The target is a cupin type-2 domain-containing protein from Bacteroidota. Cupins are built around a small β-barrel. The binder is a 63-residue helical minibinder, and residues are numbered sequentially along each chain.

Target sequence: MATVLKSNEREFKENPNKIDNFRVFSDISRIKKGINPQNLNFDLRQLNPGQYCAAYHFHRYAEELFMIISGSATLRTPKGLEIVNSGDLIFFEKGETGAHQLYNHTEAPCIYLDIRTFIGYDVCEYPDSNKIFLVPSYEIFNKDTQVNYFDGEENIQEKWKQLKNKEE

The site combines three stretches of the target. One is a polar loop around K13, N15, P16 and N17. Next come the nearby strands and short helix carrying S26, I28, R30, I31 and D43. The third is a C-terminal patch with F133, P136, S137, Y138, E139 and I140. Y138 offers a broad aromatic surface, while N15, N17, R30 and D43 offer polar partners.

Starting binder sequence: GAKEEAEEIIEKFSEFIDKYGATPGMFMANPEMAELVKRLNEIARKHGLNELYEKFYKVLRRQ

In silico complex, binder last:
């Protein structure tokens, strides 16, 4: 069944986060209409003057597409900074080359559509803060603590003695 | 117990999505919700409640 989201039924709600300059509004009409996507997530967003859409990031397992509906913004990618305008499409590859961040450098709202693939899981990375984000568990870790496979496994025989003692 | 606490946490996420339509990154930028995710993961790791992860996933995919 097709669900139509009419442009005159948009209802932008501000995300209630407390971090300065990361204020974005999302259109909740898709939620009210009960859309439950299996593999194609989308969000219509309003980014106000002086705000950033999110931390600079990329997806290991998702392709992403922005379409600028109205207004303009500055797009950051590994290639640098580029102004994007109404009618532009921006495709983000999986992996490091798809890293992005959008900043509204203008004096008017920027409305854009964010479409993202979802295969049931994803891993996001944040190059500016060296973090990794696991989806769908929503766990965030610092990447600086990469360890060897057998770290912490050195005493396997003692572990098994403890397990056998608990069975008694 | 722990299952009831996890279900209450999942309901808070559902209510948050209903109000704000937040995407994952914006969702985790809210300190209260980020702490609830940590608590939910602690419960799931300790108690092995795979059905609660499935319920949590269903709520999150609405984003």
């Amino acid at each position: 069944m097709a669900t139509v989201l009419k442009s005159n039924e948009r209802e932008f709600k501000e995300n209630p986060n407390k971090i300065d300059n990361f204020r974005v509004f999302s259109d909740i009409s898709r939620i009210k209409k009960g859309i439950n996507p299996q593999n194609l997530n989308f969000d219509l967003r309003q980014l106000n003057p002086g705000q950033y859409c999110a931390a600079y990031h990329f997806h290991r397992y998702a392709e992403e597409l922005f379409m600028i509906i109205s207004g303009s913004a500055t797009l950051r990618t590994p290639k640098g900074l580029e102004i994007v305008n109404s009618g532009d499409l921006i495709f983000f590859e999986k992996g490091e080359t798809g890293a992005h961040q959008l900043y509204n450098h203008t004096e008017a709202p920027c409305i854009y559509l964010d479409i993202r693939t979802f295969i049931g899981y994803d891993v996001c990375e944040y190059p500016d803060s060296n973090k990794i984000f696991l989806v769908p568990s929503y766990e965030i870790f610092n990447k600086d603590t990469q360890v060897n496979y057998f770290d912490g496994e050195e005493n396997i025989q003692e572990k098994w003695k403890q397990l056998k003692n608990k069975e008694e | 117990g722990a299952k009831e606490e996890a279900e209450e946490i999942i309901e808070k996420f559902s209510e948050f999505i209903d109000k704000y339509g937040a995407t994952p990154g914006m969702f985790m930028a809210n300190p209260e919700m980020a702490e609830l995710v940590k608590r939910l993961n602690e419960i799931a790791r300790k108690h092995g409640l795979n059905e609660l992860y499935e319920k949590f996933y269903k709520v999150l995919r609405r984003q």

In the starting design, binder F16 and Y20 sat against target P16, and I17 against I31. Binder P24, F27, M28, V37 and L60 gathered around Y138. N41 and R45 dealt with E139, and Q63 closed the chain end near R30 and Y138.

Structures and binding effects alike came from a prediction model's scoring of the interface; nothing here was measured.

**Candidate 1: Y20R**

The change replaced Y20, on the binder's first helix, with arginine. Y20 had rested its ring against target P16.

The binder with Y20R was predicted to underperform the running best by a wide margin, so the starting design stayed in place. The model could not settle on a reliable placement for this one, so there are no new contacts worth reading. A likely reason is the loss of an aromatic ring that suited the proline, with a charged side chain put in its place.

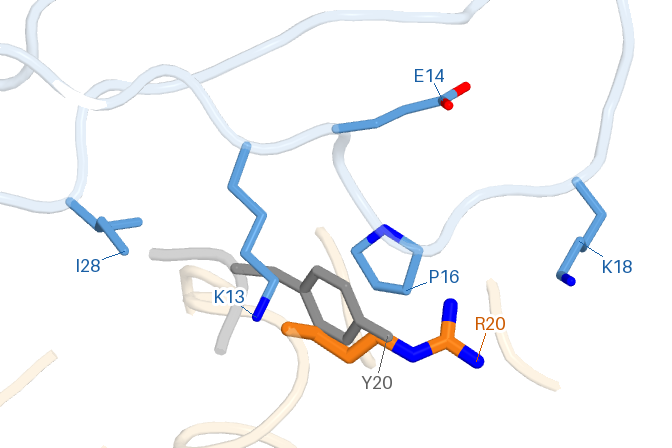
Close-up of Y20R near target K13, P16 and I28, with the old side chain in gray, the new one in orange and the target's residues in blue. The close-ups each come from a single predicted structure, whose polar contacts are dashed; the text follows the consensus of the predictions, so the two can differ.

**Candidate 2: Q63L**

This change was at the last residue of the binder. Q63 made a hydrogen bond to target Y138, and its backbone made another to R30.

The Q63L variant was built from the running best, still the starting design. Toward the target, it was predicted to be the stronger binder, and it became the running best. L63 packed against Y138, while the backbone bond to R30 was gone. Around it, M26's backbone bond moved from N15 to N17, N30 bonded to N17, and F56 reached S137; P24 lost F133 and A29 lost N17. The probable gain is an apolar side chain against a largely apolar aromatic ring.

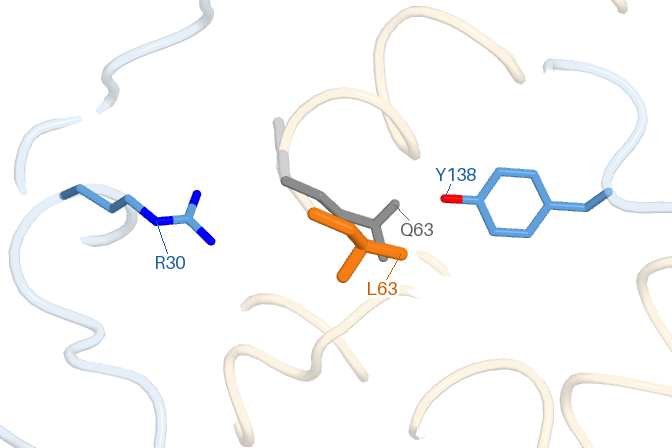
Close-up of Q63L beside target R30 and Y138.

**Candidate 3: K19E and Y20K**

Two neighbors on helix 1 changed together. K19 was only loosely near target K13, while Y20 packed against P16.

Against the target, the K19E and Y20K form was predicted to perform worse than the running best, which was kept. K20 still lay against P16, and E19 found no lasting partner. Farther away, Y57 lost F118. Lysine can touch a proline but brings no aromatic ring, which may be part of the problem. With both changes made at once, the blame can't be assigned here.

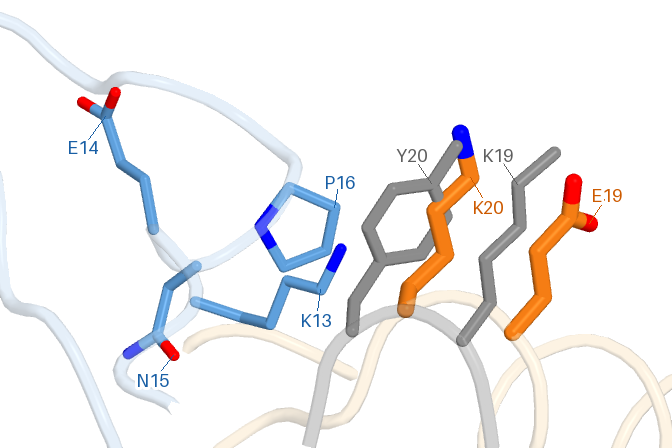
Close-up of K19E and Y20K near target K13, E14, N15 and P16.

**Candidate 4: G21H**

G21 sits in the loop after helix 1. With no side chain, it only skirted target I28, R30 and I31.

After G21H, the predicted affinity was about the same, and the running best was not replaced. That happened despite a clear set of new contacts: H21 packed against S26, I28, I31 and D43 and hydrogen-bonded to D43. M26's backbone also bonded to N15, while Y57 lost F118. Histidine's mix of ring and polar atoms fits this mixed pocket, but the contacts don't explain why the prediction failed to improve.

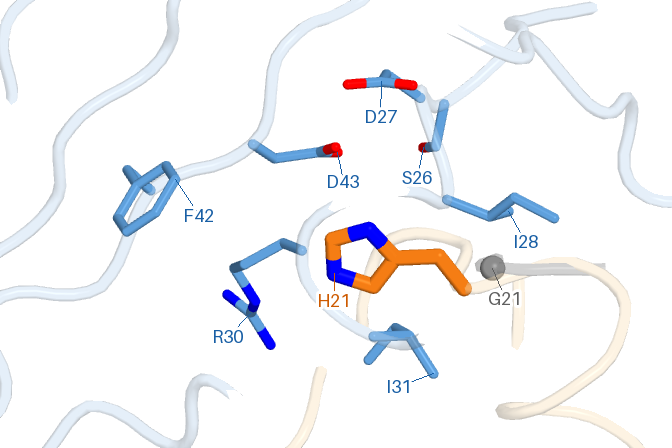
Close-up of G21H among target S26, I28, R30, I31 and D43.

**Candidate 5: R45G and L63S**

R45, on helix 3, formed a salt bridge with target E139. L63, at the chain end, packed against Y138. Both became small residues.

The R45G and L63S variant should bind the target less tightly than the running best, according to the prediction, so it was dropped. G45 touched nothing steadily. S63 regained a backbone hydrogen bond to R30 but no longer packed on Y138, and the N30 contact with N17 and the F56 contact with S137 disappeared. Losing a charge pair and an apolar contact together plausibly accounts for the drop, though their shares are unknown.

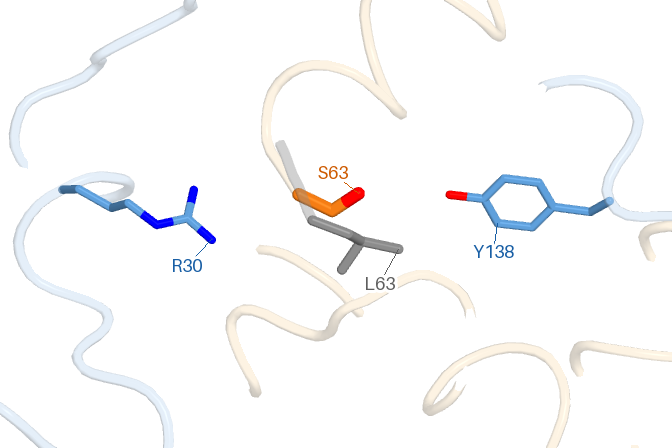
Close-up of L63S beside target R30 and Y138.

**Candidate 6: L63E**

This was a single change at the chain end, where L63 packed against target Y138.

Swapped into the running best, L63E was predicted to impair binding to the target severely, and the running best stood. E63 had left Y138 and hovered loosely near Q38. F56 lost S137 and R62 lost its backbone bond to R30, although P24 picked up F133. The likely reason is that a charged side chain is a poor substitute for an apolar one beside that aromatic ring.

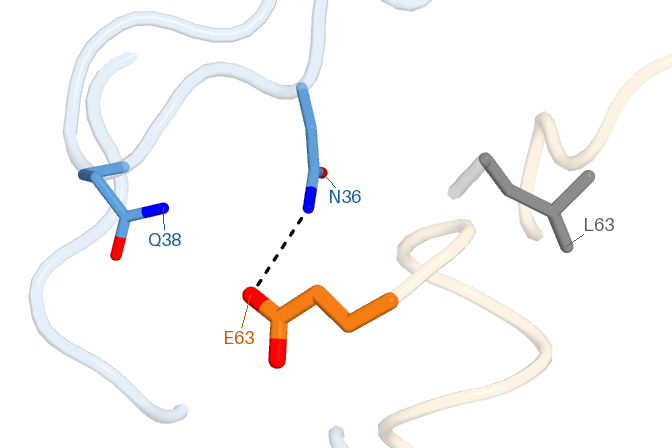
Close-up of L63E near target N36 and Q38, with the old binder laid onto the new pose.

**Candidate 7: V37P and N41D**

Both positions are on helix 3. V37 packed against target Y138; N41 packed on E139 and hydrogen-bonded to the backbone of S137.

The binder with V37P and N41D was predicted to underperform the running best, which carried on unchanged. P37 kept its contact with Y138, but D41 held nothing steadily. R45's salt bridge with E139 and F56's contact with S137 were also lost, while P24 gained F133. One plausible factor is repulsion between the new acid and target E139, but V37P came along too, so neither change can be singled out.

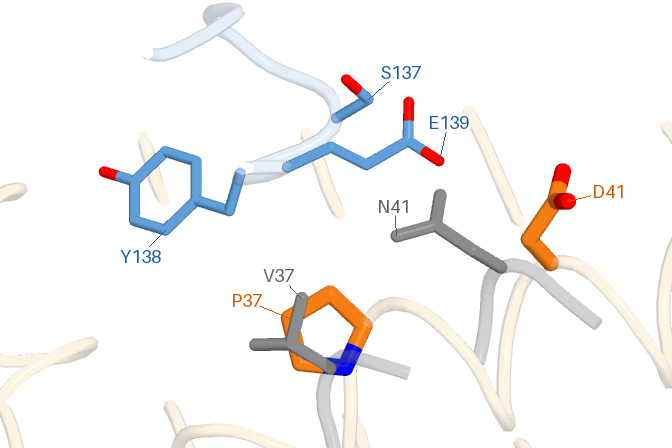
Close-up of V37P and N41D near target S137, Y138 and E139.

**Candidate 8: G21H and M26Q**

The histidine at loop position 21 returned, this time with a change on helix 2. G21 only skirted I28, R30 and I31. M26 packed against target N15, and its backbone bonded to N17.

The G21H and M26Q variant was built from the running best. Toward the target, it was predicted to be the stronger binder, and it took over as the running best. H21 packed on S26, I28, I31 and D43, with hydrogen bonds to R30 and D43. Q26 stayed on N15 and its side chain bonded to the backbone of V24. Y57 swapped F118 for S137, while N30 and F56 lost their contacts with N17 and S137. Since G21H alone had been about neutral, the gain probably depended on M26Q or on the pairing; a polar amide suits an exposed backbone partner.

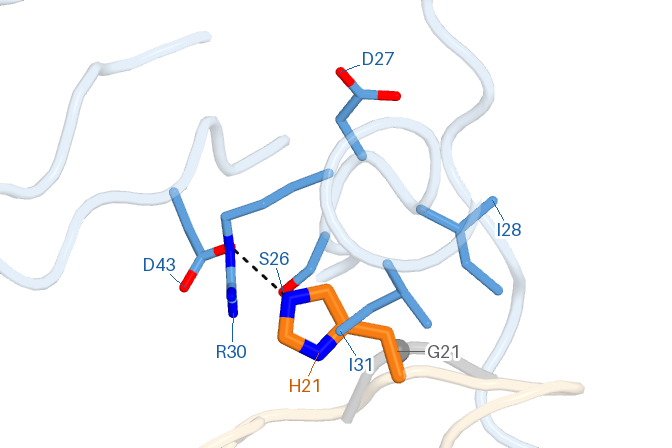
Close-up of G21H among target S26, I28, R30, I31 and D43.

**Candidate 9: F16Y and Y53L**

F16, on helix 1, packed against target P16. Y53, on helix 4, had no steady contact with the target.

Against the target, the F16Y and Y53L form was predicted to perform better than the running best, and it replaced it. Y16 now hydrogen-bonded to N15, and L53 still touched nothing on the target. The tyrosine's hydroxyl gives this polar loop something to bond with, which may explain the gain. Y53L could have helped in some way the contacts don't show.

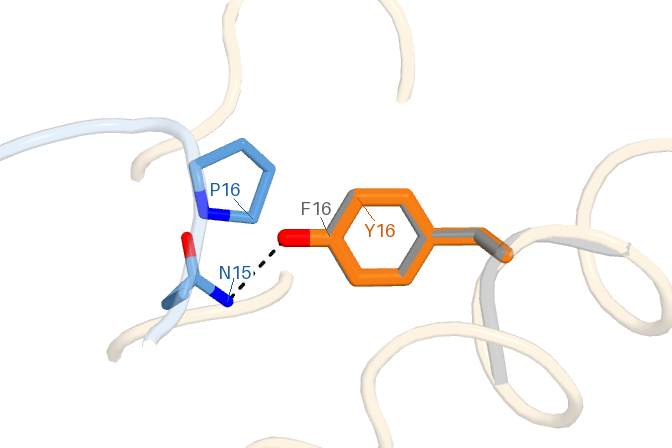
Close-up of F16Y near target N15 and P16.

**Candidate 10: K19E and L60V**

K19, on helix 1, was loosely near target K13 and I28. L60, on helix 4, packed against Y138.

After K19E and L60V, the predicted affinity was about the same, so the running best stayed. E19 remained just as loose, and V60 still packed on Y138. P24 gained F133 and F56 gained S137, with no evident benefit. Valine is smaller than leucine but still apolar, which probably kept that contact serviceable.

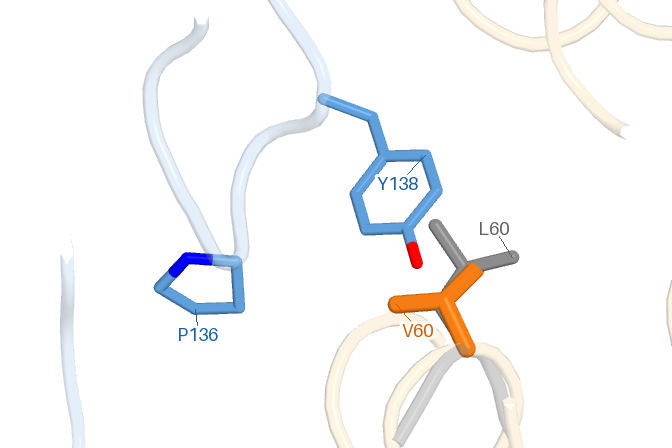
Close-up of L60V near target P136 and Y138.

**Candidate 11: L60V**

Here the helix 4 change was made alone, again replacing a leucine that packed on target Y138.

The L60V variant should bind the target about as well as the running best, by the model's estimate, and it was not carried forward. V60 kept Y138, and the same extra contacts appeared, P24 with F133 and F56 with S137. The simplest reading is that one apolar side chain did the job of another.

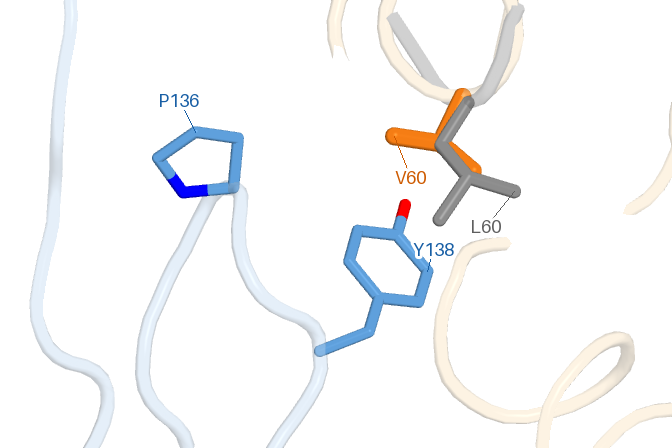
Close-up of L60V alone near target P136 and Y138.

**Candidate 12: F27L and N30T**

F27, on helix 2, packed against target Y138. N30, in the following loop, lay loosely near N17.

Swapped into the running best, the F27L and N30T pair was predicted to impair binding to the target, and it was set aside. Yet L27 still packed on Y138, T30 gained a hydrogen bond to N17, and L63's backbone bonded to R116. Contacts alone don't explain the loss. Giving up an aromatic ring at 27 is a possible cause, but N30T was not tested separately.

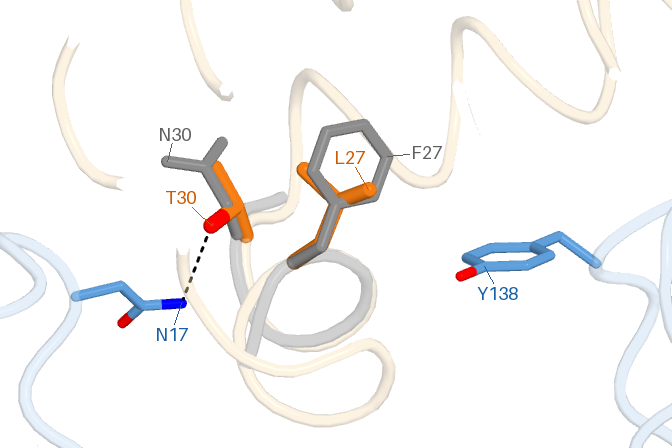
Close-up of F27L and N30T near target N17 and Y138.

**Candidate 13: Q26N**

This change shortened the helix 2 amide by one carbon. Q26 packed on target N15 and bonded to the backbone of V24.

The binder with Q26N was predicted to underperform the running best, which remained in place. N26 gathered several hydrogen bonds with N17 and packed on N15 and N17, but lost V24. Y16 switched its bond from N15 to N17, T23's backbone bonded to N15, I17 lost I31, and H21 lost S26. The shorter side chain probably could not keep the V24 bond, and the added bonds did not make up for the rearrangement.

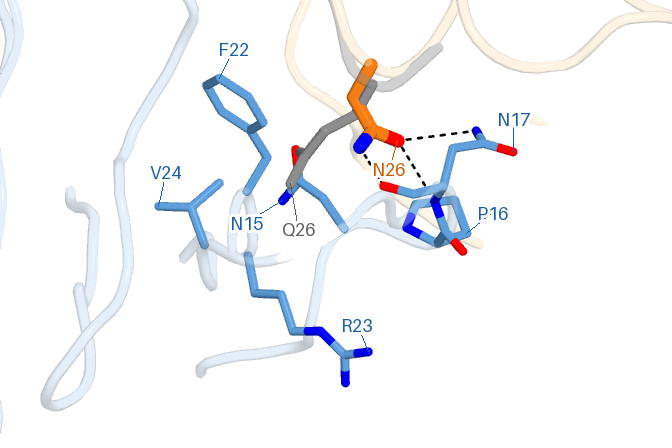
Close-up of Q26N among target N15, P16, N17 and V24.

**Candidate 14: K19E**

The helix 1 charge reversal was made alone. K19 was loosely near target K13 and I28.

The K19E variant was built from the running best. Toward the target, it was predicted to be neither stronger nor weaker, near enough, and the running best was kept. E19 stayed loose, and P24 gained F133. A side chain with no firm contact probably has little influence, whatever its charge. This also hints that Y20K was the costlier half of candidate 3, although the background had changed since then.

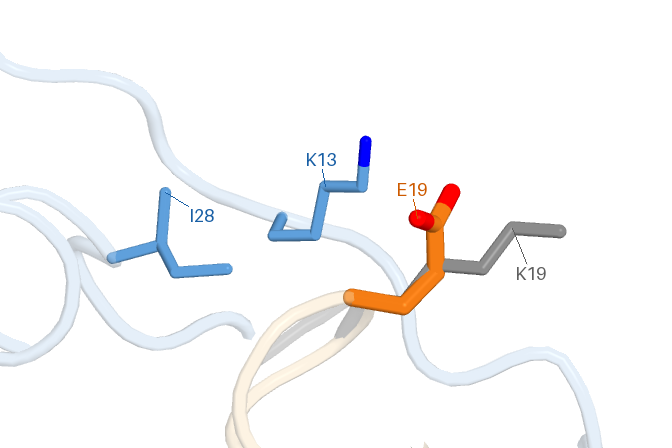
Close-up of K19E near target K13 and I28.

**Candidate 15: N30Q and L60K**

N30 lay loosely near target N17, and L60 packed on Y138.

Against the target, the N30Q and L60K form was predicted to perform far worse than the running best, so it went no further. K60 still touched Y138 and even bonded to the backbone of P136 and S137. Q30 stayed loose near N15 and N17, and M28 lost I140. Placing a charge in an apolar contact is the likeliest problem, but N30Q was present as well.

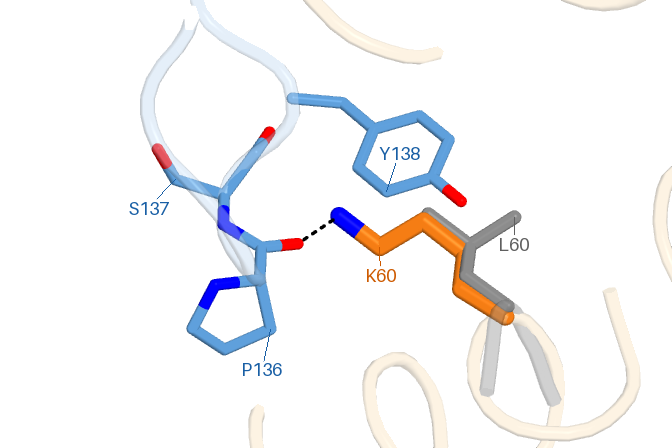
Close-up of L60K near target P136, S137 and Y138.

**Candidate 16: P31H and R62P**

P31, at helix 3, was loosely near target N17. R62, on helix 4, packed on I31 and made a backbone hydrogen bond to R30.

After P31H and R62P, the predicted affinity was lower, and the running best held. H31 had no steady contact. P62 kept the backbone bond to R30 but lost I31, while P24 gained F133 and L63's backbone bonded to R116. Losing the longer side chain's contact with I31 may have mattered, though the two changes weren't separated.

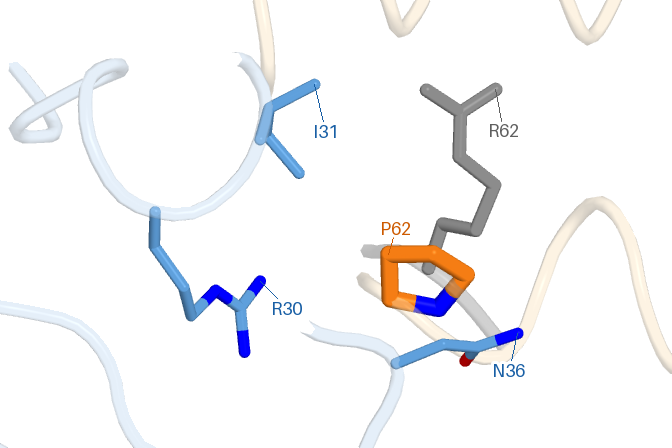
Close-up of R62P near target R30, I31 and N36.

**The best design**

The best of the series was candidate 9, which carried F16Y, G21H, M26Q, Y53L and Q63L relative to the start. It was predicted to bind far better than the starting design, with a confidently modelled interface.

Final binder sequence: GAKEEAEEIIEKFSEYIDKYHATPGQFMANPEMAELVKRLNEIARKHGLNELLEKFYKVLRRL

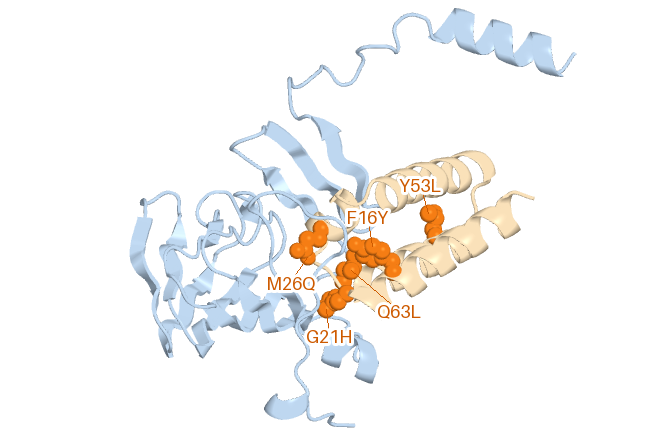
The whole final complex, with the target in pale blue, the binder in pale orange, and the side chains that differ from the start as orange spheres.

**What this target wants from a binder**

The predictions favored an apolar cluster around target Y138. Position 63 did best as leucine; glutamate there was strongly disfavored, and serine did poorly alongside R45G. Position 60 accepted leucine or valine, while lysine came with a large loss in a paired test. Phenylalanine at 27 looks worth keeping, though that too rests on a pair.

At the polar loop, the predictions favored an aromatic residue at 20 against P16, with arginine clearly disfavored, and tyrosine at 16 to reach N15. Glutamine at 26 was preferred over asparagine, which points to length as well as polarity. Histidine at 21 added contacts with R30 and D43, but paid off only alongside glutamine 26.

Near E139, the safer choice is to keep N41 and R45 and avoid adding an acid, though neither position was tested alone. Position 19 seems free to vary. The broader lesson is that extra contacts didn't guarantee a better prediction: several candidates gained hydrogen bonds and still fell behind.